# A nanobody against a cupin type-2 domain

The binder covered a run of strands and the loops around them on a cupin type-2 domain-containing protein from the Terrabacteria group. This surface mixed exposed hydrophobic side chains, acidic residues and backbone open to hydrogen bonding. All structures and binding effects described here were computed, not measured.

Target: MHREELMSTPQSWAGIVRTPPGSASGWHHHGEYDSYIYGISGKTRLEFGPGGKESLEGEPGDVLYIPKGIVHRELALGSEEGAAFLVRVGKGEPVINVDGPDE

Starting nanobody: DVQLVESGGGLVQPGGSLRLSCAYSGSTYGIITMDWYRQAPGKERELVAGILLLYVRGADSTNYADSVKGRFTISRDSAKNTVYLQMNSLKPEDTAVYYCNADKSYYGKYYDYWGQGTQVTVSS

The predicted pose of the binder on its target:
Amino acid sequence: MHREELMSTPQSWAGIVRTPPGSASGWHHHGEYDSYIYGISGKTRLEFGPGGKESLEGEPGDVLYIPKGIVHRELALGSEEGAAFLVRVGKGEPVINVDGPDE
Amino acid sequence: DVQLVESGGGLVQPGGSLRLSCAYSGSTYGIITMDWYRQAPGKERELVAGILLLYVRGADSTNYADSVKGRFTISRDSAKNTVYLQMNSLKPEDTAVYYCNADKSYYGKYYDYWGQGTQVTVSS
């Protein structure tokens, strides 16, 4: 995963995130950050909810909102690099790894 | 704690319309889905419509039971913390208590909340 910072303030970060095809994250949340994601290219599967059984697939043009404290993981789908415009609003450590999905 | 309050039910003739509202309040941060369920006398509670709040804009944010597709529309107004169910072309078989349900995820814990319900009666 590659992040290009476009803007940063004491309360926010905005940038372009690029994800290699076939990559997957571990289970995590974003601490005290709310996140807004605009899909530029590629398709991403987001997994969340009890046992990780809930999911959505973000496509180019979709806008997602991930509130702080939502435990999730993302999987890059397909054979193309994924790209998204990401805004984080909040403070502190932006990625908090956890052992697994919601129970 | 999340509180859900349904309103907008009532008596309506077949072919008529109603709009239900579900206002959510309290510790509402992290609500990821809102659903409408209904329960007719002597029947099991069934899903009517759902909306995934993680989609701000996207084609797959809503889902519907087959029996209501094309007649019912779920929508939201995030500024008012309210989800709506627009019910058109109502039939006697739509008579039920309609319940709002919210699923919340917050720092690894999962929560499920229900409203008290609102009665919809479709009869001539």
């Amino acid at each position: 995963m590659h992040r290009e910072e476009l803007m940063s303030t004491p309360q926010s970060w905005a940038g372009i995130v690029r994800t290699p095809p076939g990559s997957a994250s571990g289970w995590h949340h974003h601490g005290e950050y709310d996140s807004y994601i605009y899909g530029i290219s590629g398709k991403t599967r987001l997994e969340f909810g009890p046992g990780g059984k809930e999911s959505l697939e973000g496509e180019p043009g979709d806008v997602l909102y991930i509130p702080k404290g939502i435990v999730h993981r993302e999987l890059a789908l397909g054979s193309e690099e994924g790209a998204a415009f990401l805004v984080r609003v909040g403070k502190g450590e932006p990625v908090i790894n956890v052992d697994g999905p919601d129970e | 704690d999340v509180q859900l309050v349904e309103s907008g039910g009532g008596l309506v003739q077949p072919g008529g319309s109603l709009r239900l509202s579900c206002a959510y309040s309290g510790s509402t941060y992290g609500i990821i889905t809102m659903d409408w369920y209904r329960q007719a006398p002597g029947k099991e509670r069934e899903l009517v419509a759902g909306i995934l709040l993680l989609y701000v804009r996207g084609a797959d944010s809503t889902n519907y039971a087959d029996s209501v597709k094309g007649r019912f529309t779920i929508s939201r107004d995030s500024a008012k913390n309210t989800v709506y169910l627009q019910m058109n072309s109502l039939k006697p078989e739509d008579t039920a208590v309609y319940y709002c349900n919210a699923d919340k995820s917050y720092y690894g814990k999962y929560y499920d909340y229900w409203g008290q319900g609102t009665q919809v009666t479709v009869s001539s």

Numbering runs sequentially along each chain, without an antibody scheme, and every substitution is in the binder. At the start, CDR2 lay over target F48 and L56 and paired backbones with target V63 and Y65. CDR1 reached target D34, P67 and K68, while CDR3 met the loops bearing target H29, P50, G69 and D102. Each design was built on, and compared with, the incumbent, the best design up to that point.

## The CDR2 strand and CDR3 loop

The predicted effect of L54→N with Y55→G was strongly negative, and no reliable pose emerged. Binder L54 had packed against target F48 and L56, and binder Y55 against target L56 and L64. Stripping both hydrophobic side chains probably undermined this patch, though their shares could not be separated.

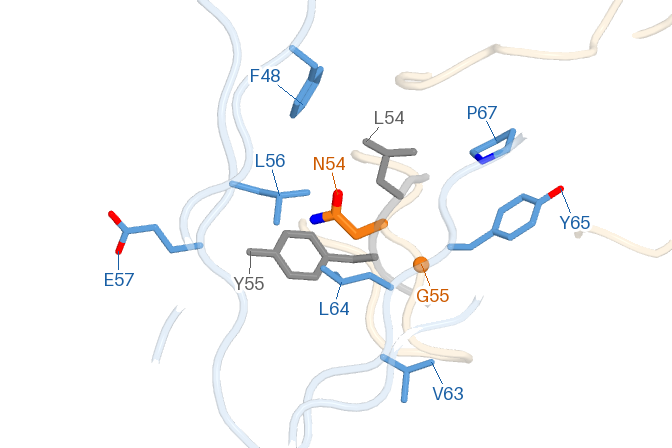
L54→N and Y55→G laid onto the earlier pose near target F48, L56 and L64, with old side chains gray, new ones orange and target residues blue. The close-ups each come from a single predicted structure, whose polar contacts are dashed; the discussion ignores those that don't recur across predictions.

Relative to the incumbent, L52→Y with Y107→F weakened the modelled association. Binder Y52 gained a hydrogen bond to target E54, but binder L54 lost touch with target L56. Lacking a hydroxyl, binder F107 gave up hydrogen bonds to target E32 and the G31 backbone. Either substitution could have been responsible.

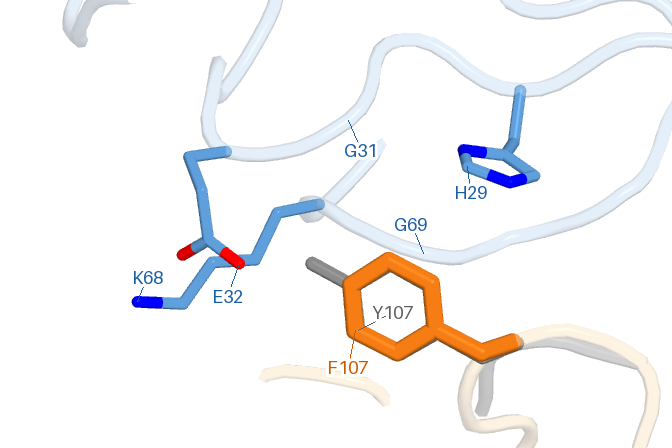
Y107→F beside target H29, G31, E32 and G69.

The binder carrying S105→W showed a loss of predicted affinity. The serine had hydrogen-bonded to target D102, and the tryptophan variant could not be placed with confidence. The large ring may have been hard to fit among these loops.

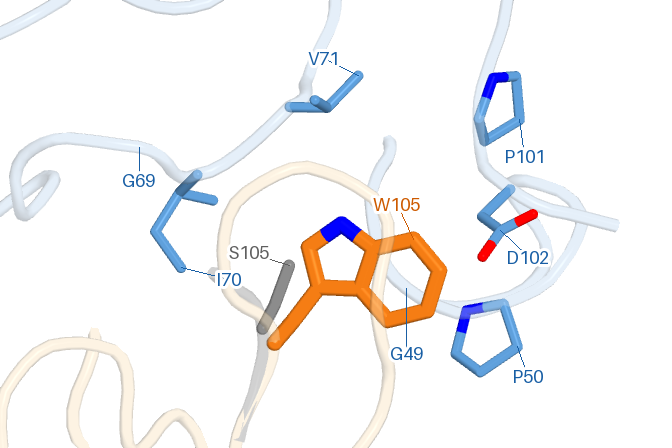
S105→W near target P50, V71, P101 and D102.

Following G58→L and Y110→Q, the complex showed greatly impaired binding in the model, with no dependable pose. Binder G58 had only grazed target D62, while binder Y110 had rested on target P50. Lost glycine flexibility or lost ring-on-proline packing could each have mattered.

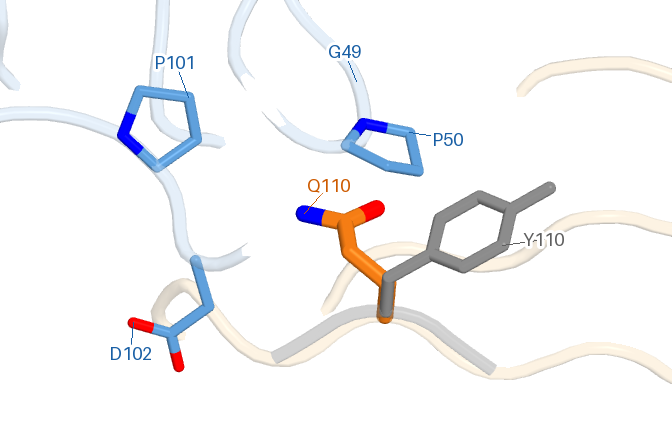
Y110→Q near target G49, P50, P101 and D102.

The V56→F, G108→D variant was dropped, being predicted to bind far worse. Binder V56 had paired with the target V63 backbone and packed on target V63 and Y65, and binder G108 had brushed target D102 and E103. Crowding or acid–acid repulsion was plausible, but the pose was too uncertain to tell.

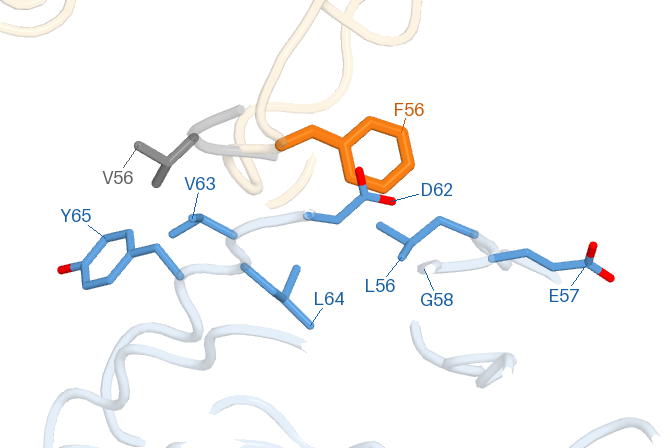
V56→F near target V63, L64 and Y65.

The Y55→K variant's predicted grip was much tighter, and it became the incumbent. Like tyrosine, lysine packed on target L64 and hydrogen-bonded to the target E57 backbone, but it added a salt bridge to target D62. A greasy stem with a charged tip apparently suited a hydrophobic spot bordered by an acid.

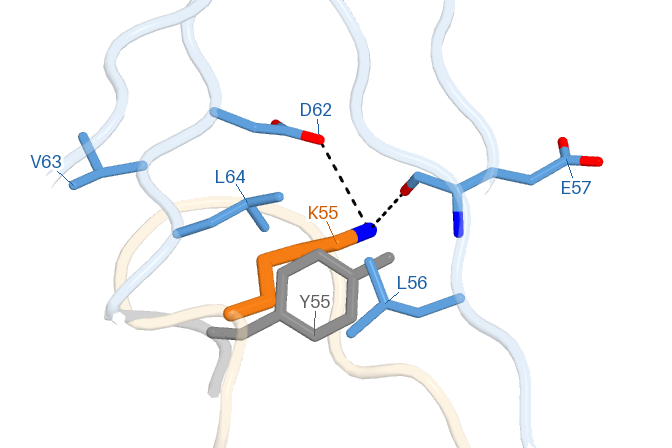
Y55→K beside target E57, D62 and L64.

The computed effect of D103→M was positive, and it too was carried forward. The aspartate had made no steady target contact, whereas methionine packed on target P50. Binder Y110 gained a hydrogen bond to the target G49 backbone and binder T33 met target E54, while binder S105 lost its bond to target D102. The added nonpolar contact probably helped.

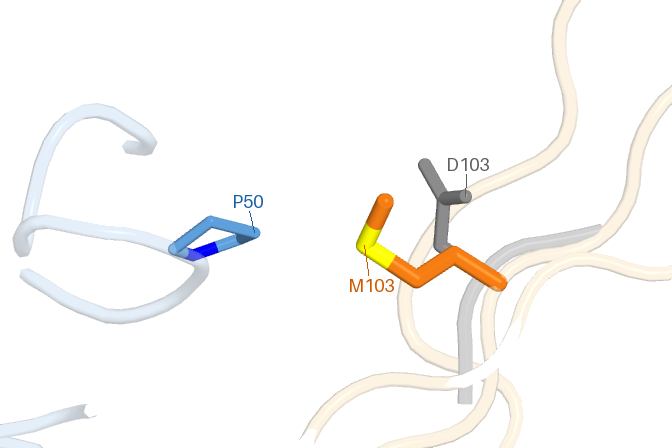
D103→M beside target P50.

## Around target F48 and E54

Against this incumbent, L54→G weakened the predicted association. Glycine kept the backbone hydrogen bond with target Y65 but had no side chain to cover target F48, suggesting that backbone pairing alone did not replace leucine's packing.

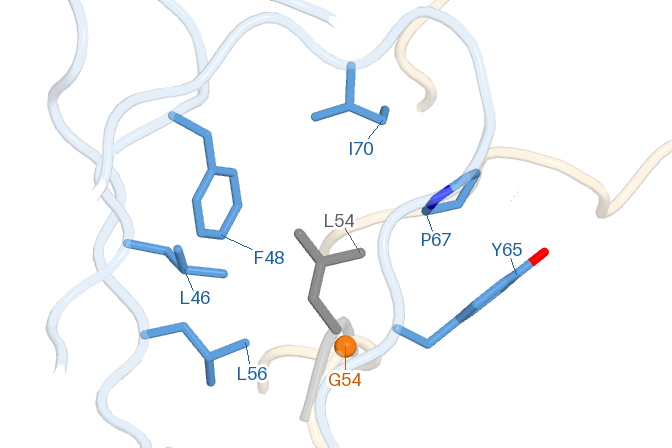
L54→G near target F48, L56 and Y65.

The binder carrying T33→N showed essentially no change in predicted affinity, and threonine stayed. It had packed on target E54, which asparagine only skimmed, so that contact seemed to count for little.

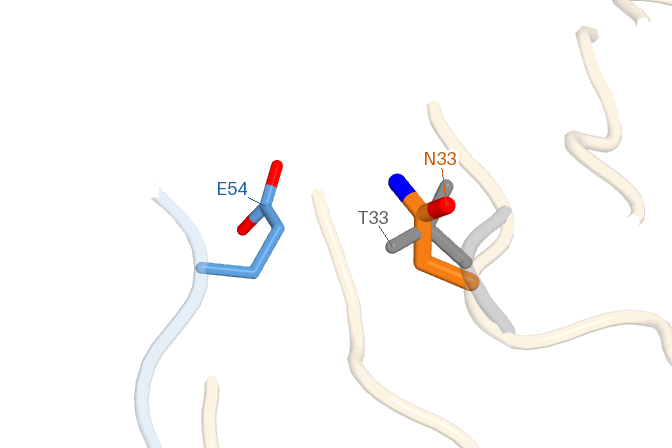
T33→N beside target E54.

Following L52→D and K55→Y, modelled binding was severely impaired. Binder D52 still touched target F48, but lost target L56 and brought a like charge near target E54. Binder Y55 offered target D62 a hydrogen bond in place of the salt bridge, and binder R57 lost its bond to the target G61 backbone. Undoing the earlier lysine gain likely explained at least part of the fall.

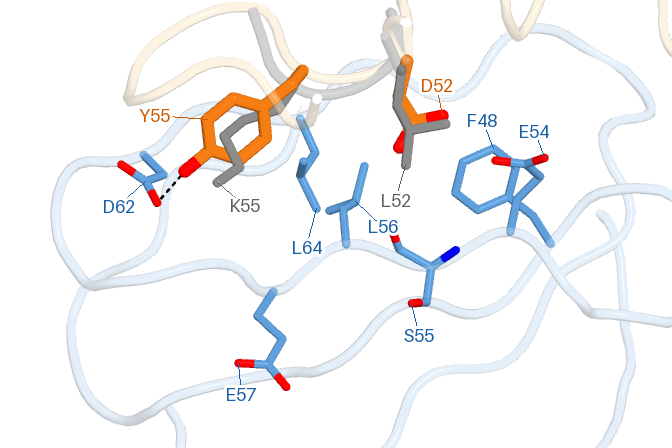
K55→Y and L52→D near target F48, E54, L56 and D62.

The L54→W variant was discarded as a far weaker predicted binder. Tryptophan kept target F48 and also reached target L56, I66, P67 and I70, but binder V56 came off target Y65 and binder T33 off target E54. Its bulk may have disturbed the neighboring fit despite the wider contact.

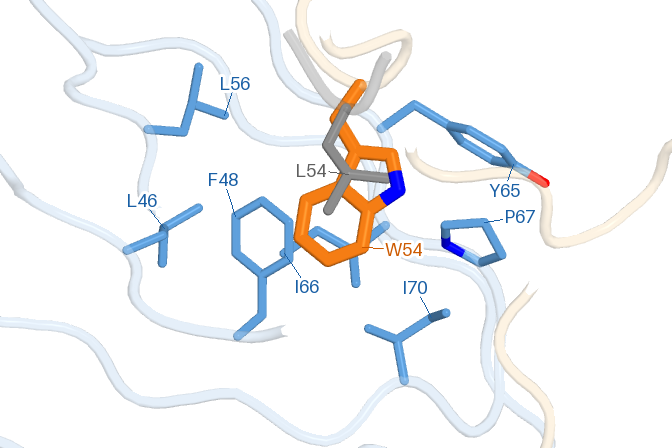
L54→W among target F48, L56, I66, P67 and I70.

The L54→I variant's computed grip was looser than the incumbent's. Isoleucine packed on target F48 and L56 and kept the backbone bond, yet binder K55 lost target L56 and binder T33 lost target E54. Branching nearer the backbone perhaps fitted less well, implying that shape mattered along with hydrophobicity.

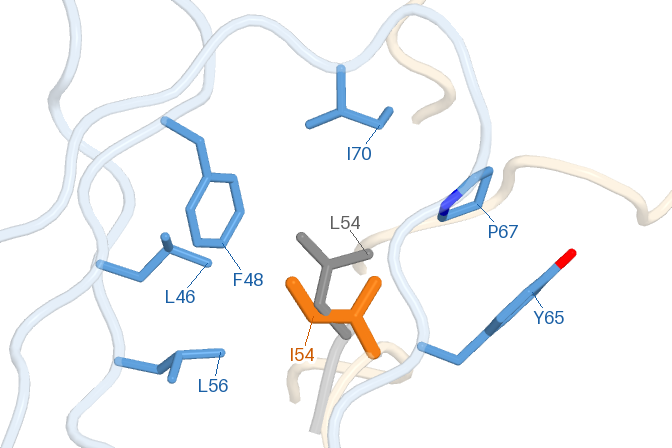
L54→I near target F48, L56 and Y65.

The predicted effect of L52→Y with R57→D was strongly negative. The pose shifted, and neither new residue held a steady target contact. Gone were binder L52's packing on target F48 and L56 and binder R57's hydrogen bonds to the target G61 and V63 backbones. An aspartate near this acidic stretch may have been unfavorable, but it was not tested alone.

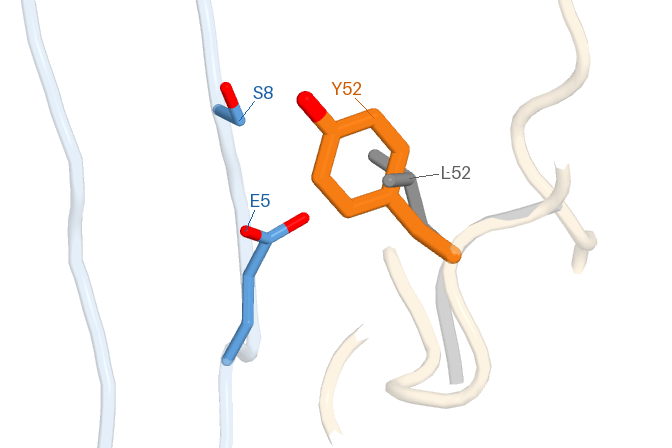
L52→Y, with the old binder laid onto the new pose, and target E5 and S8.

## CDR1 and the CDR2 contacts

Relative to the incumbent, Y29→K with L52→K strengthened the modelled association, and both were carried forward. Binder K29 turned a hydrogen bond with target D34 into a salt bridge, keeping target P67 but releasing K68. Binder K52 preserved the packing on target F48 and L56 and added a salt bridge to target E54. Charge pairing may have helped, though neither lysine could be credited individually.

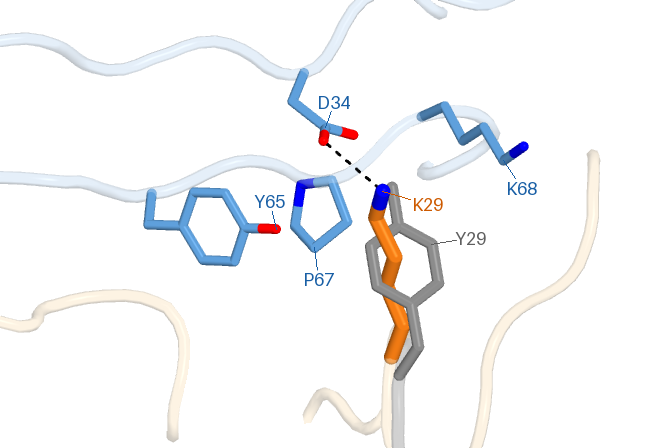
Y29→K near target D34, P67 and K68.

The binder carrying G30→K showed a large loss of predicted affinity. Glycine had lightly touched target P67 and I70, whereas lysine lay against target K68. Binder K29 also came off target P67, and binder Y107 off target G31. Like charges or a distorted loop could have been the cause.

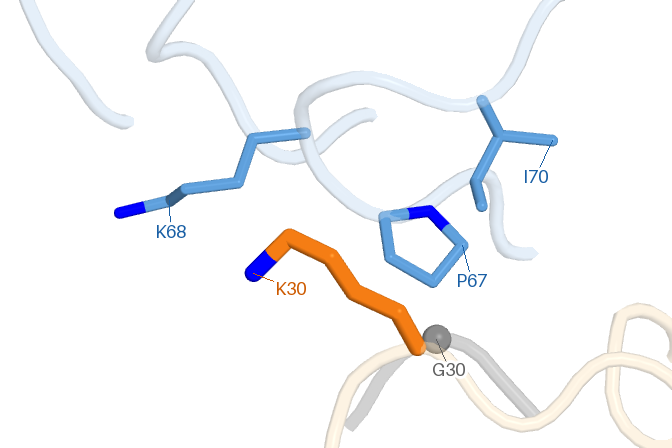
G30→K near target P67, K68 and I70.

Following R57→F, computed binding was badly impaired and no trustworthy pose remained. Arginine had packed on target V63, paired with its backbone and hydrogen-bonded to the target G61 backbone. A rigid ring without a polar tip presumably could not fill the same role.

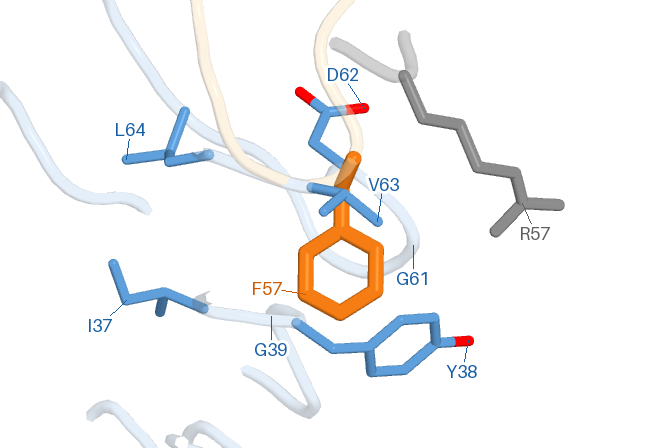
R57→F laid onto the earlier pose near target G61, D62 and V63.

The K29→Y, K52→D variant brought no real predicted gain or loss, so the lysines stayed. Binder Y29 regained its hydrogen bonds to target D34 and the K68 backbone, binder D52 packed only on target F48, and framework residue S61 gained a bond to the target S55 backbone. Both salt bridges were thus dispensable in this combination. The tolerance of aspartate also suggested that K55→Y had driven the earlier L52→D, K55→Y loss.

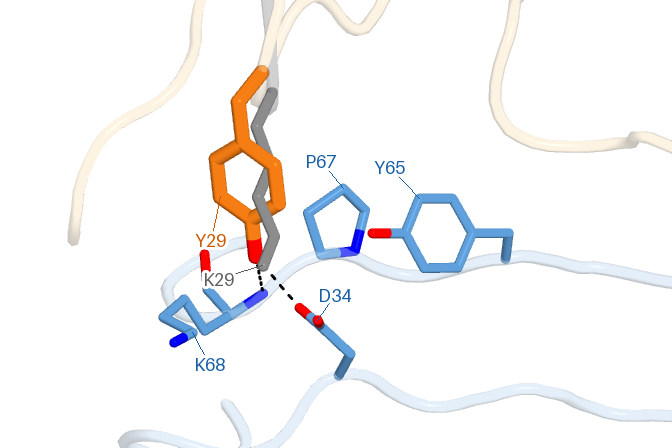
K29→Y near target D34, P67 and K68.

## The loops at target H29 and G69

The Y107→F variant's predicted grip was about as tight as before, and tyrosine was retained. Phenylalanine lost the hydroxyl's bonds to target G31 and E32 but still packed on target H29, G31 and G69 and paired with the G69 backbone. The hydroxyl therefore looked optional, which pointed to L52→Y in the earlier pairing, albeit on a different background.

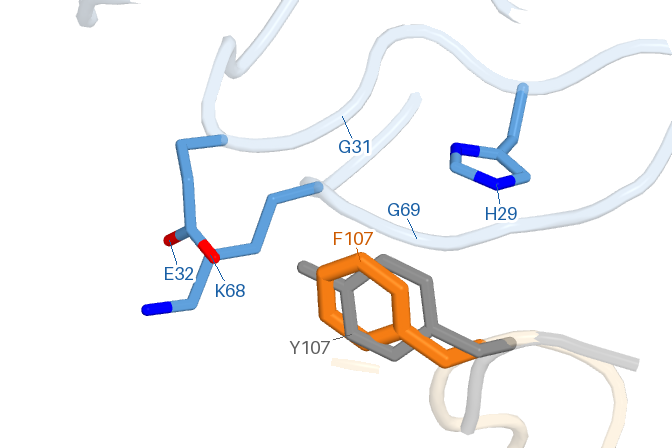
Y107→F beside target H29, G31, E32 and G69.

The modelled effect of L54→S with Y107→T was strongly negative, leaving no credible pose. Small polar side chains replaced both the leucine on target F48 and the ring on target H29 and G69. Lost packing was the likely cause, but the ring's own share was not isolated.

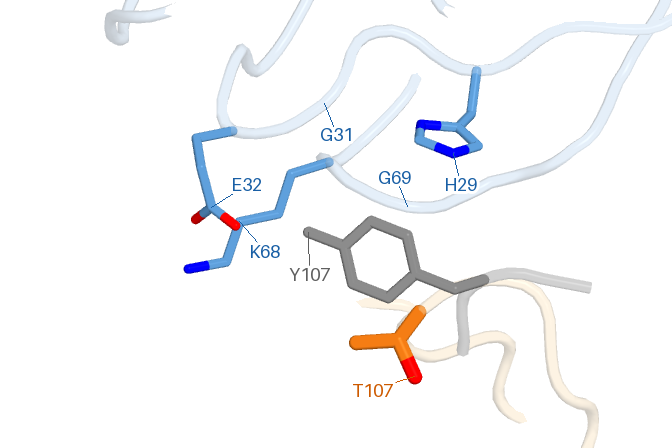
Y107→T laid onto the earlier pose near target H29, G31 and G69.

## The interface as a whole

The best design carried Y29→K, L52→K, Y55→K and D103→M. It had a confidently modelled interface and was predicted to bind far better than the starting nanobody.

Best design: DVQLVESGGGLVQPGGSLRLSCAYSGSTKGIITMDWYRQAPGKERELVAGIKLLKVRGADSTNYADSVKGRFTISRDSAKNTVYLQMNSLKPEDTAVYYCNAMKSYYGKYYDYWGQGTQVTVSS

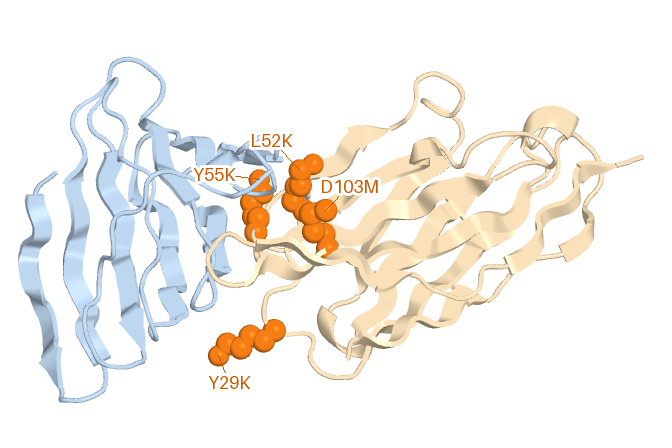
The whole final complex, with the target pale blue, the binder pale orange and side chains differing from the start as orange spheres.

The predictions favored a CDR2 that paired backbones with target V63 and Y65, with leucine at binder position 54 on target F48, lysine at 55 bridging to target D62 and arginine at 57 reaching target G61. In CDR3 they favored methionine at 103 on target P50 and accepted tyrosine or phenylalanine at 107. Binder V56 and Y110 also packed at the interface, but were changed only in pairs. Lysines at binder 29 and 52 suited target D34 and E54, although tyrosine and aspartate together did about as well.

The predictions disfavored shrinking, enlarging or reshaping binder L54, putting tryptophan at 105 or phenylalanine at 57, and stripping several packing side chains at once. Positive charge was favored where it could reach a target acid, but not at binder position 30, beside target K68.